An arginine on a strand of the target presents a long, positively charged side chain amid a tyrosine, valines and several acidic residues. This mixed surface belongs to a Lachnospiraceae enzyme, [ribosomal protein bS18]-alanine N-acetyltransferase, and our binder is a 68-residue minibinder that meets it mainly through two helices.

Target sequence: MITKAEMGDVLAIQAVENLCFKDAWTKKMITSALEGVYDEVYVYREKESIVGYIDFRIVQDEAEVFRIAVVPEKRKMHCAWQLMEVMQEVCRQKNIVKQFLEVRVSNEPAIALYQKYGFVEIGRRKEYYINPVEDAILMKKEEEKC

Starting binder: RSIAEVLKYAIRFSKEFLETGSTGNERNALKLVKEARERGANLPSVEEFKRMFDKDHDRLRETVKALQ

This is the structural model for those sequences.
Amino acid sequence: MITKAEMGDVLAIQAVENLCFKDAWTKKMITSALEGVYDEVYVYREKESIVGYIDFRIVQDEAEVFRIAVVPEKRKMHCAWQLMEVMQEVCRQKNIVKQFLEVRVSNEPAIALYQKYGFVEIGRRKEYYINPVEDAILMKKEEEKC
Amino acid sequence: RSIAEVLKYAIRFSKEFLETGSTGNERNALKLVKEARERGANLPSVEEFKRMFDKDHDRLRETVKALQ
């Protein structure tokens, strides 16, 4: 079940971060995201735990994926899919016209997921990521006009 | 949102850009700088901010510090 994150979720989100990333967000960074007026943070709950979350930002009529994480289990792909569905529904409700993200060039599963949602590559940034150093693909989804 | 809050987040996104190089932070900071200037804030131009993000990070740091 996916719900909007609450301040009581900070430690559980941190646990997901520590399982997913070498450059995990600190407690302070997660707290700032939950308090951020431009952040939309949703968590994927399974019983007594959080197994994934998404932080996307909406500024004016544009949105971007800032963080998406799912614990390393065989269900990782369908959880990321469901988090993206929540983002797409929120963006539809708010009439967002453009969506953006950056992703490691090596992250083939994430790139495939984003392409499925209509994101296309618009550029690359050399050595954008660290630990390890890696290029990023910049991707954009433009919403259709009615 | 108040001009003060718009400025707060323009500064926050600029700081996050300086820490991460995130294109999203630059994009969001520039949108908020533009909005604040349109509402009367006394800030460097959007073009000056673009140059700071693109190549003059020392000036960006000084500007962020001065605006806090």

All structures and binding effects here are computed predictions, not measurements. Each variant is built from and compared with the reference, the best design so far. Edits always refer to the binder.

## Variant 1: positions 5 and 32

In p.Glu5Asp and p.Leu32Val, two side chains shorten. Glu5 rests against target Val37, and Leu32 against target Tyr38 and Val59. The variant is far less likely to bind, by the model. No reliable pose emerges; the shorter side chains may fail to reach this nonpolar patch.

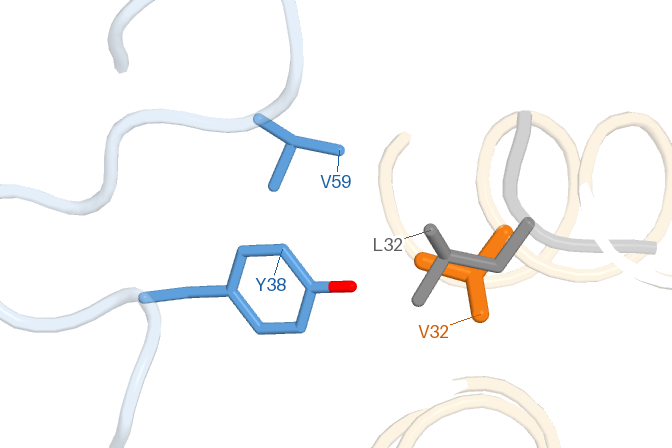
The edit p.Leu32Val near target Tyr38 and Val59, with the old side chain gray, the new one orange and target residues blue. Each close-up shows one of several predicted models, with close polar atoms joined by dashes; the description keeps to bonds found in a majority of the models.

## Variant 2: positions 9 and 24

Next come p.Tyr9Phe and p.Gly24Ile. Tyr9 lies along target Gly36, Val37 and Tyr38, hydrogen bonding to the Val37 backbone; Gly24 grazes target Glu64 and Glu102. The modelled interface deteriorates sharply, leaving the pose uncertain. Either the missing hydroxyl or new bulk beside the acids could be responsible.

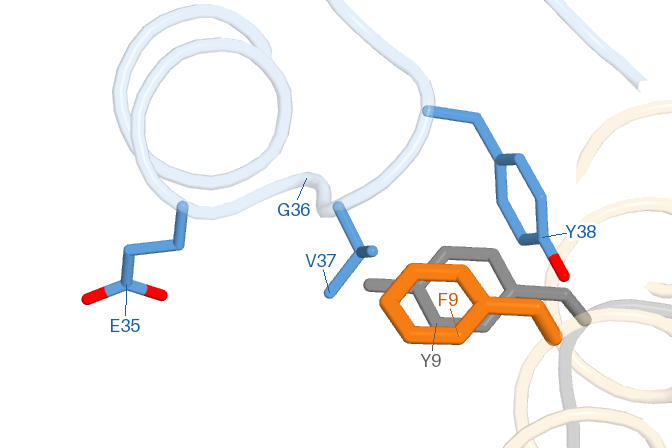
The edit p.Tyr9Phe beside target Gly36, Val37 and Tyr38.

## Variant 3: positions 13 and 31

Here p.Phe13Leu joins p.Lys31Pro. Phe13 touches target Tyr38 and Arg57. Lys31 leans on target Val59 and Gln60, hydrogen bonds to the Val59 backbone and forms a salt bridge with Glu62. The pair is predicted to destabilize the complex greatly. No dependable pose remains, perhaps because proline, lacking a backbone NH, disrupts the second helix.

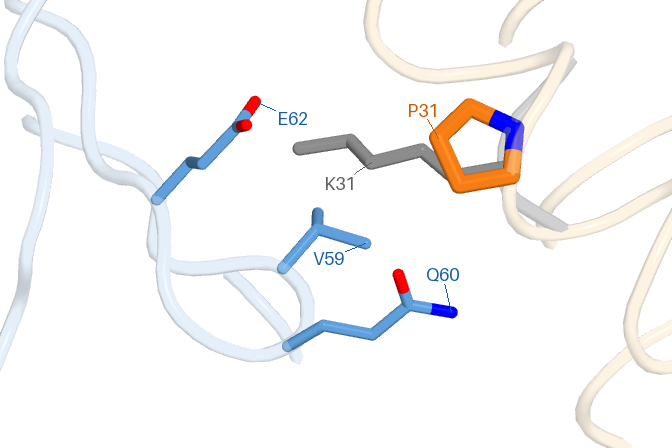
The edit p.Lys31Pro, overlaid on the reference pose, with target Val59, Gln60 and Glu62.

## Variant 4: positions 1 and 22

The edits are p.Arg1Ile and p.Ser22Tyr. Arg1 covers target Val37 and Tyr38 and hydrogen bonds to the latter, while Ser22 brushes target Phe66 and Tyr128. The modelled interaction gets much weaker, and placement is uncertain. Isoleucine's side chain cannot hydrogen bond, and tyrosine may crowd the binder's loop.

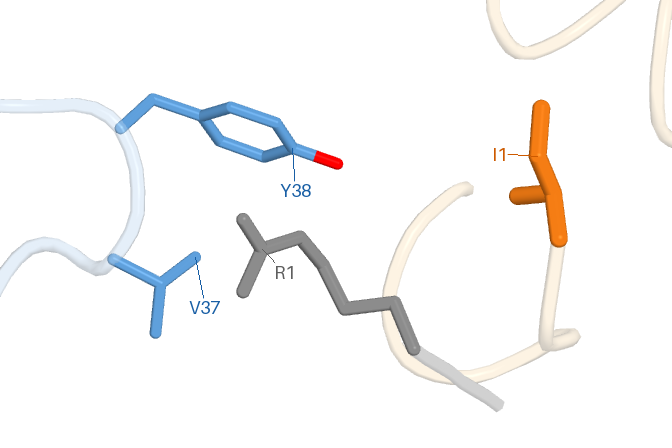
The edit p.Arg1Ile, overlaid on the reference pose, with target Val37 and Tyr38.

## Variant 5: positions 1 and 25

With p.Arg1Trp and p.Asn25Phe, aromatic rings replace the arginine over target Val37 and Tyr38 and an asparagine that hydrogen bonds to target Arg57. By the model, binding becomes far less likely. The binder has no settled position, possibly because these rings are too bulky.

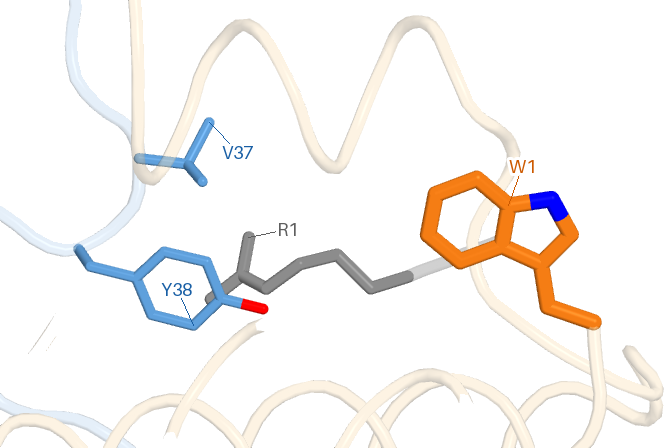
The edit p.Arg1Trp, overlaid on the reference pose, with target Val37 and Tyr38.

## Variant 6: positions 23 and 28

Consider p.Thr23Ser with p.Asn28Met. The Thr23 backbone hydrogen bonds to target Tyr128, and Asn28 touches target Val59. The modelled interface improves, and this variant becomes the reference.

Ser23 now hydrogen bonds to target Glu102 and Arg125, while Met28 extends across target Val59, Ala63 and Glu64. Lys31 trades its bond to the target's Val59 backbone for one to Gln60. A snugger polar fit and longer reach may both contribute.

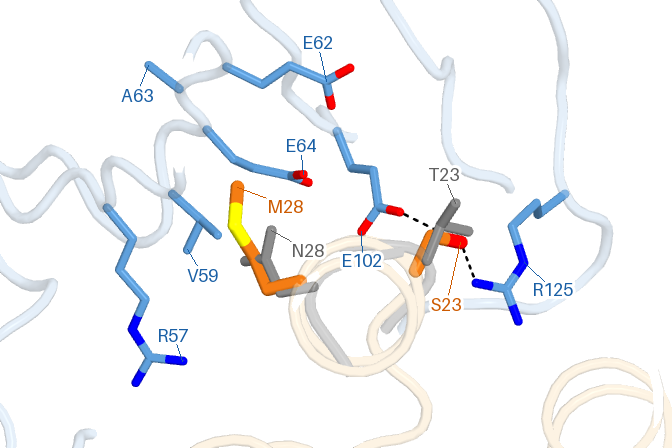
The edits p.Thr23Ser and p.Asn28Met with target Val59, Ala63, Glu64, Glu102 and Arg125.

## Variant 7: positions 9 and 23

The edits p.Tyr9Trp and p.Ser23Glu alter the tyrosine along target residues 36 to 38 and the serine bonded to target Glu102 and Arg125. The modelled interaction gets weaker. Trp9 keeps the packing but loses the bond to target Val37. Glu23 forms a salt bridge with target Arg125 and contacts Tyr128, yet gives up Glu102, whose like charge may repel it.

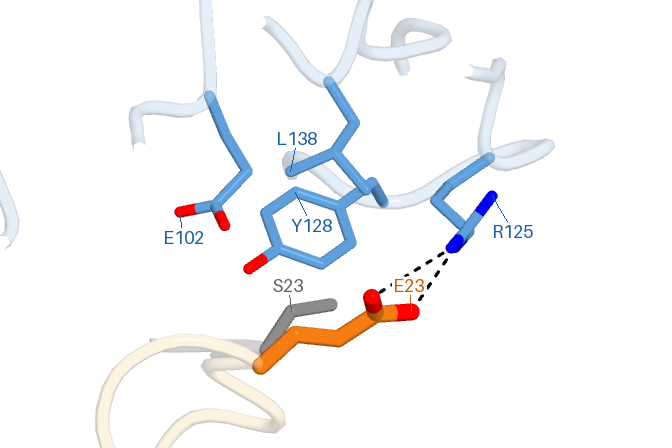
The edit p.Ser23Glu among target Glu102, Arg125 and Tyr128.

## Variant 8: positions 1 and 28

Now p.Arg1Tyr accompanies p.Met28Phe. In this reference, Arg1 lies on target Val37 and Tyr38 and bonds to the Val37 backbone; Met28 spans target Val59, Ala63 and Glu64. The edits are predicted to destabilize the complex. Tyr1 loses the hydrogen bond, while Phe28 additionally reaches target Arg57, Glu62 and Phe66. Broader contact need not mean better fit: a rigid ring may sit poorly among charges.

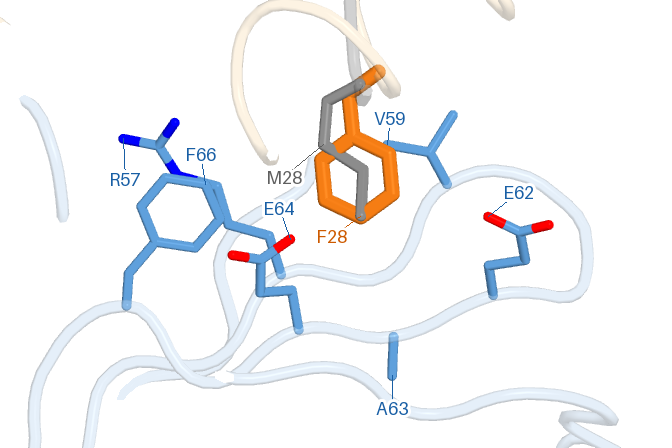
The edit p.Met28Phe with target Arg57, Val59, Glu62, Glu64 and Phe66.

## Variant 9: positions 1 and 6

In p.Arg1Met and p.Val6Ala, the arginine bonded to target Val37 changes along with a valine that skims target Tyr38. The modelled interface deteriorates greatly, with no trustworthy pose. Losing a polar tip or the valine's support could matter, but the contacts do not settle it.

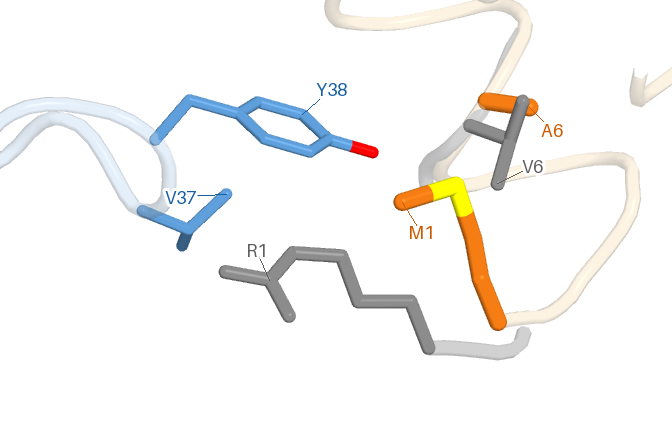
The edits p.Arg1Met and p.Val6Ala, overlaid on the reference pose, with target Val37 and Tyr38.

## Variant 10: positions 5 and 27

Two charges become amides in p.Glu5Asn and p.Arg27Gln. Glu5 touches target Val37; Arg27 forms salt bridges with target Glu64 and Glu102 and rests on Phe100. The model finds this variant much less likely to bind and cannot place it reliably. Removing a positive charge from that acidic patch is a plausible cause.

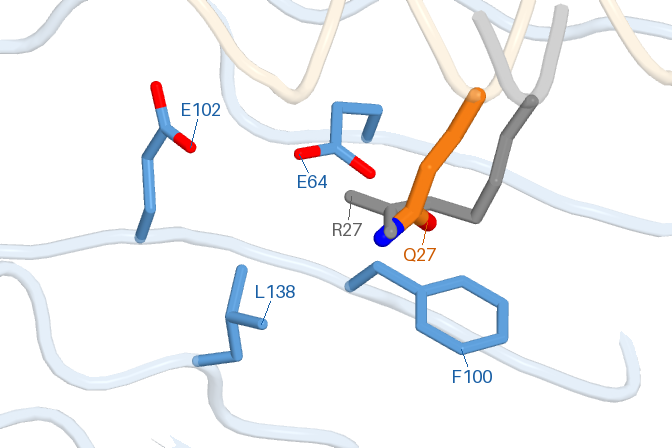
The edit p.Arg27Gln near target Glu64, Phe100 and Glu102.

## Variant 11: positions 21 and 31

This variant carries p.Gly21Met and p.Lys31Arg. The Gly21 backbone hydrogen bonds to target Arg125, and Lys31 engages target Val59, Gln60 and Glu62. The modelled interaction weakens severely, and the pose is unresolved. Arginine preserves the charge, so its bulk or the loss of glycine's flexibility may be at fault.

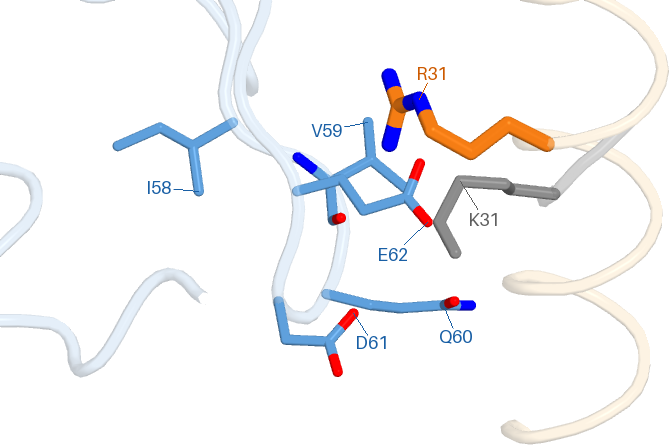
The edit p.Lys31Arg, overlaid on the reference pose, with target Val59, Gln60 and Glu62.

## Variant 12: positions 31 and 35

Both p.Lys31Asn and p.Glu35Trp replace residues that hydrogen bond to target Gln60, with Lys31 also contacting Val59 and Glu62. Binding is less likely, by the model. Asn31 retains only target Val59, and Trp35 touches Gln60 without bonding. Farther away, Arg1 and Ser23 lose their bonds to target Val37 and Glu102, respectively, suggesting that the binder shifts.

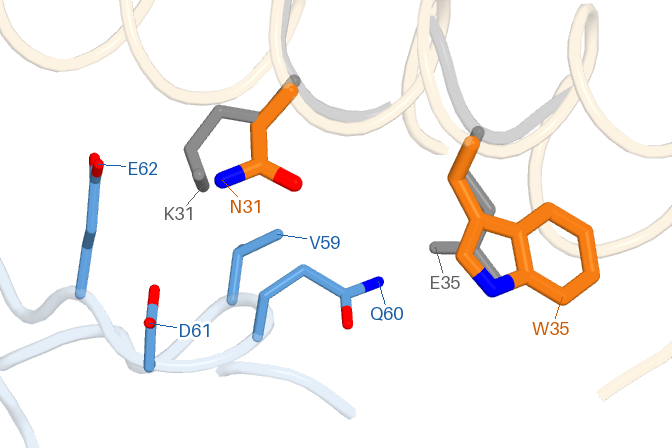
The edits p.Lys31Asn and p.Glu35Trp beside target Val59, Gln60 and Glu62.

## Variant 13: positions 13 and 32

The edits p.Phe13Ala and p.Leu32Ala trim two neighbors of target Tyr38; Phe13 also touches target Arg57, and Leu32 target Val59. The modelled interface deteriorates. Ala13 makes no lasting contact, and Ala32 scarcely reaches Val59. Binder Tyr9 moves from target Gly36 and Val37 toward Arg57 and Val59, apparently filling the vacated space.

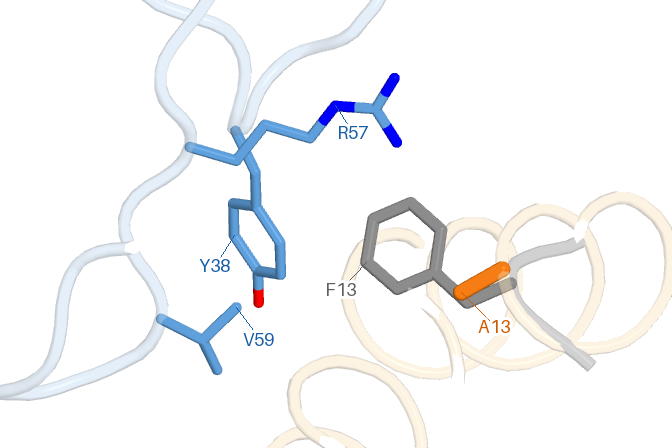
The edit p.Phe13Ala near target Tyr38, Arg57 and Val59.

## Variant 14: positions 9 and 31

Take p.Tyr9Leu with p.Lys31Met. Tyr9 covers target residues 36 to 38, and Lys31 lies over target Val59, Gln60 and Glu62. A large destabilization of the complex is predicted, with no credible pose. Leucine may cover too little of the target's loop, though methionine's share is unknown.

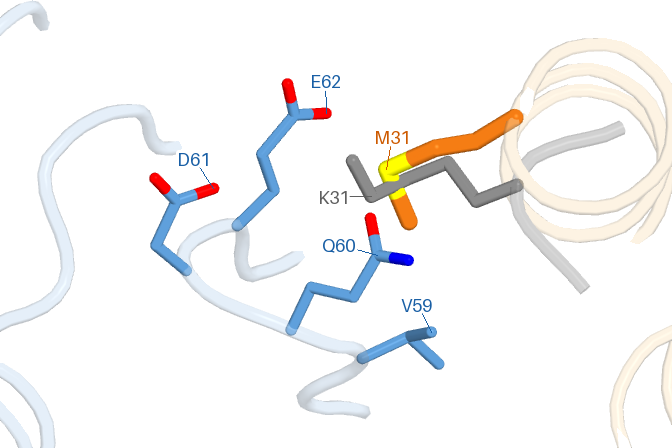
The edit p.Lys31Met beside target Val59, Gln60 and Glu62.

## Variant 15: positions 1 and 31

Here p.Arg1Gln and p.Lys31Ile remove two positive charges. Arg1 bonds to the backbone of target Val37, and Lys31 to target Gln60 and Glu62. The modelled interaction gets stronger, so both edits pass into the reference.

Gln1 still lies on target Val37 and Tyr38, and Ile31 on target Val59, Gln60 and Glu62, but without those polar bonds, which therefore seem dispensable. Compact, branched isoleucine may suit Val59, although the contacts do not explain the gain.

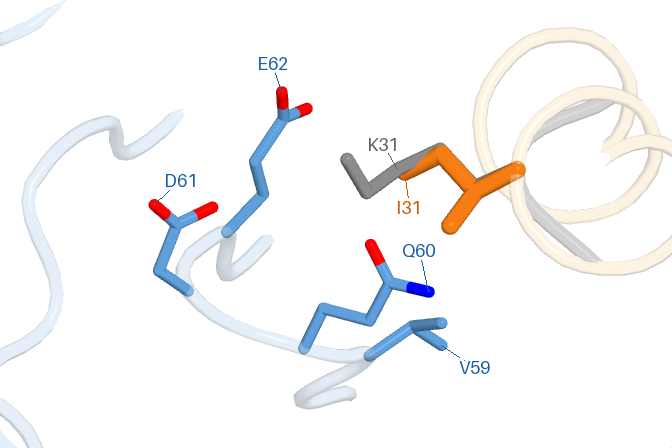
The edit p.Lys31Ile against target Val59, Gln60 and Glu62.

## Variant 16: positions 16 and 28

The edits p.Glu16Pro and p.Met28Lys both adjoin target Arg57. Glu16 forms a salt bridge with it, and Met28 now touches it along with target Val59, Ala63 and Glu64. The variant is far less likely to bind, by the model, and its pose is doubtful. Proline may distort the first helix, while lysine brings a like charge toward Arg57 just as the compensating acid disappears.

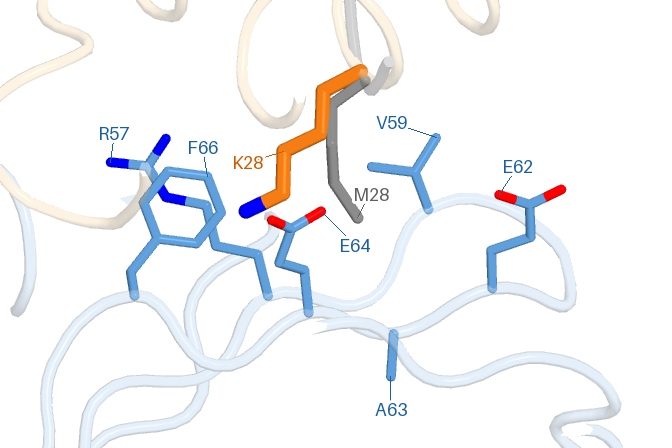
The edit p.Met28Lys, overlaid on the reference pose, with target Arg57, Val59 and Glu64.

## Variant 17: positions 13 and 21

In p.Phe13Gln and p.Gly21Pro, the ring on target Tyr38 and Arg57 changes together with the glycine bonded to target Arg125. The modelled interface deteriorates markedly. Gln13 hydrogen bonds to Arg57, but Pro21 holds no steady contact, and binder Tyr9 slips off target Gly36. Proline's constrained backbone may not suit this binder loop.

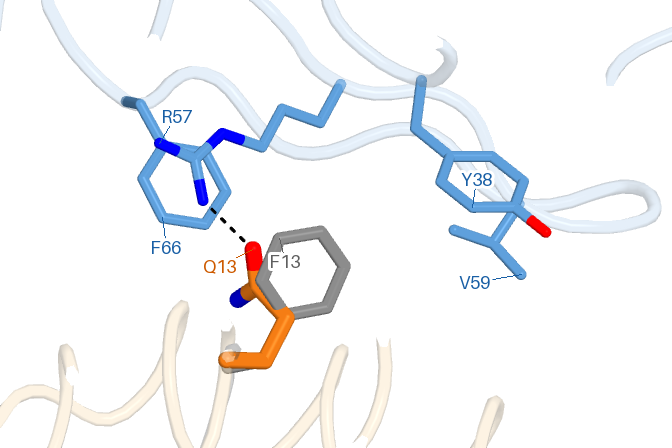
The edit p.Phe13Gln with target Tyr38, Arg57 and Phe66.

## Variant 18: positions 13 and 28

Amides enter through p.Phe13Asn and p.Met28Gln. Phe13 contacts target Tyr38 and Arg57; Met28 contacts target Arg57, Val59, Ala63 and Glu64. Together the edits are predicted to stabilize the complex, giving a new reference.

Asn13 only grazes target Phe66, while Gln28 hydrogen bonds to the backbone of target Arg57 and packs against Arg57, Val59 and Phe66. Binder Arg12 gains a hydrogen bond to target Ser32 and a salt bridge with Asp39, though Asn25 loses its bond to Arg57. Glutamine plausibly combines methionine's reach with a useful polar tip, but neither edit is tested alone.

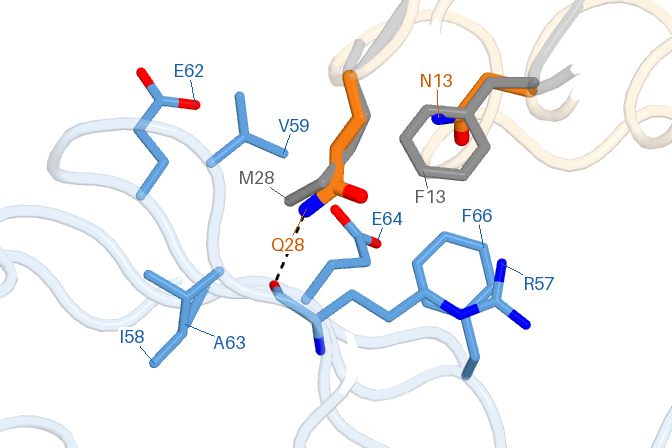
The edits p.Met28Gln and p.Phe13Asn with target Arg57, Val59 and Phe66.

## Variant 19: positions 21 and 35

The edits p.Gly21Asp and p.Glu35Ser replace the hydrogen bond partners of target Arg125 and Gln60, respectively. The modelled interaction gets far weaker, and no firm pose is found. Serine may fall short of Gln60, and aspartate may restrict a loop that relies on glycine.

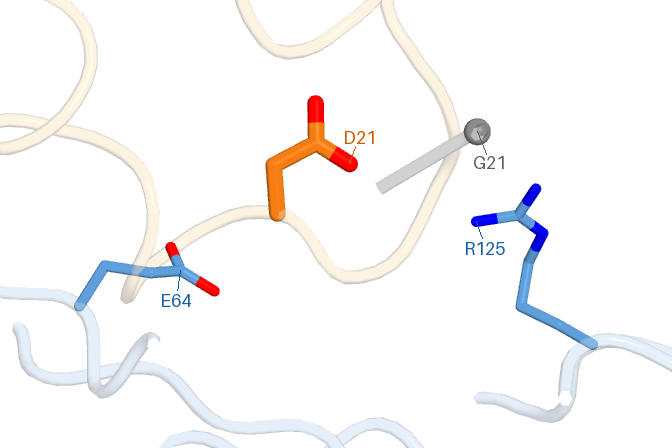
The edit p.Gly21Asp, overlaid on the reference pose, with target Glu64 and Arg125.

## The resulting design

Variant 18 is the best overall, carrying p.Arg1Gln, p.Phe13Asn, p.Thr23Ser, p.Asn28Gln and p.Lys31Ile. It is far more likely to bind than the start, by the model, and its interface is predicted with confidence.

Final binder: QSIAEVLKYAIRNSKEFLETGSSGNERQALILVKEARERGANLPSVEEFKRMFDKDHDRLRETVKALQ

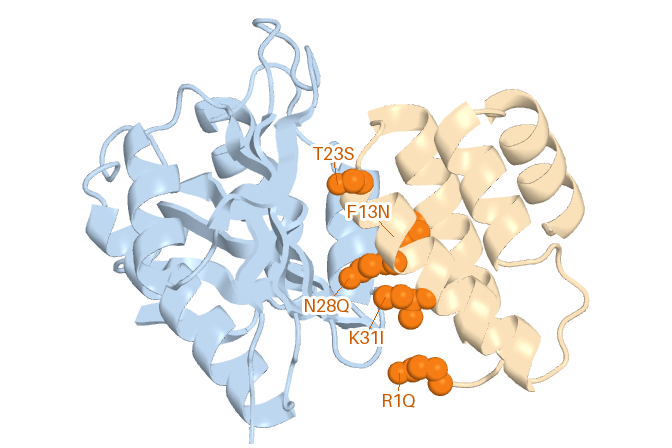
The whole final complex, with the target pale blue, the binder pale orange and side chains that differ from the start as orange spheres.

## What this target wants

Over target Val37, Tyr38 and Val59, the predictions favor close packing from binder Gln1, Tyr9, Ile31 and Leu32. Around target Arg57, they favor an acid at binder position 16 and a long, neutral amide at 28 that can reach the target's backbone. Position 13 can be small and polar in that setting.

Polar partners complete the modelled interface. Binder Arg12 meets target Ser32 and Asp39, Arg27 meets Glu64, Ser23 meets Glu102, and Glu35 meets Gln60, while the backbone of binder Gly21 bonds to target Arg125.

The predictions disfavor prolines in the binder's helices, replacing Gly21 or Tyr9, shortening Leu32, neutralizing Arg27, and placing lysine or phenylalanine at position 28. Since every variant pairs two edits, these preferences remain inferences about individual positions.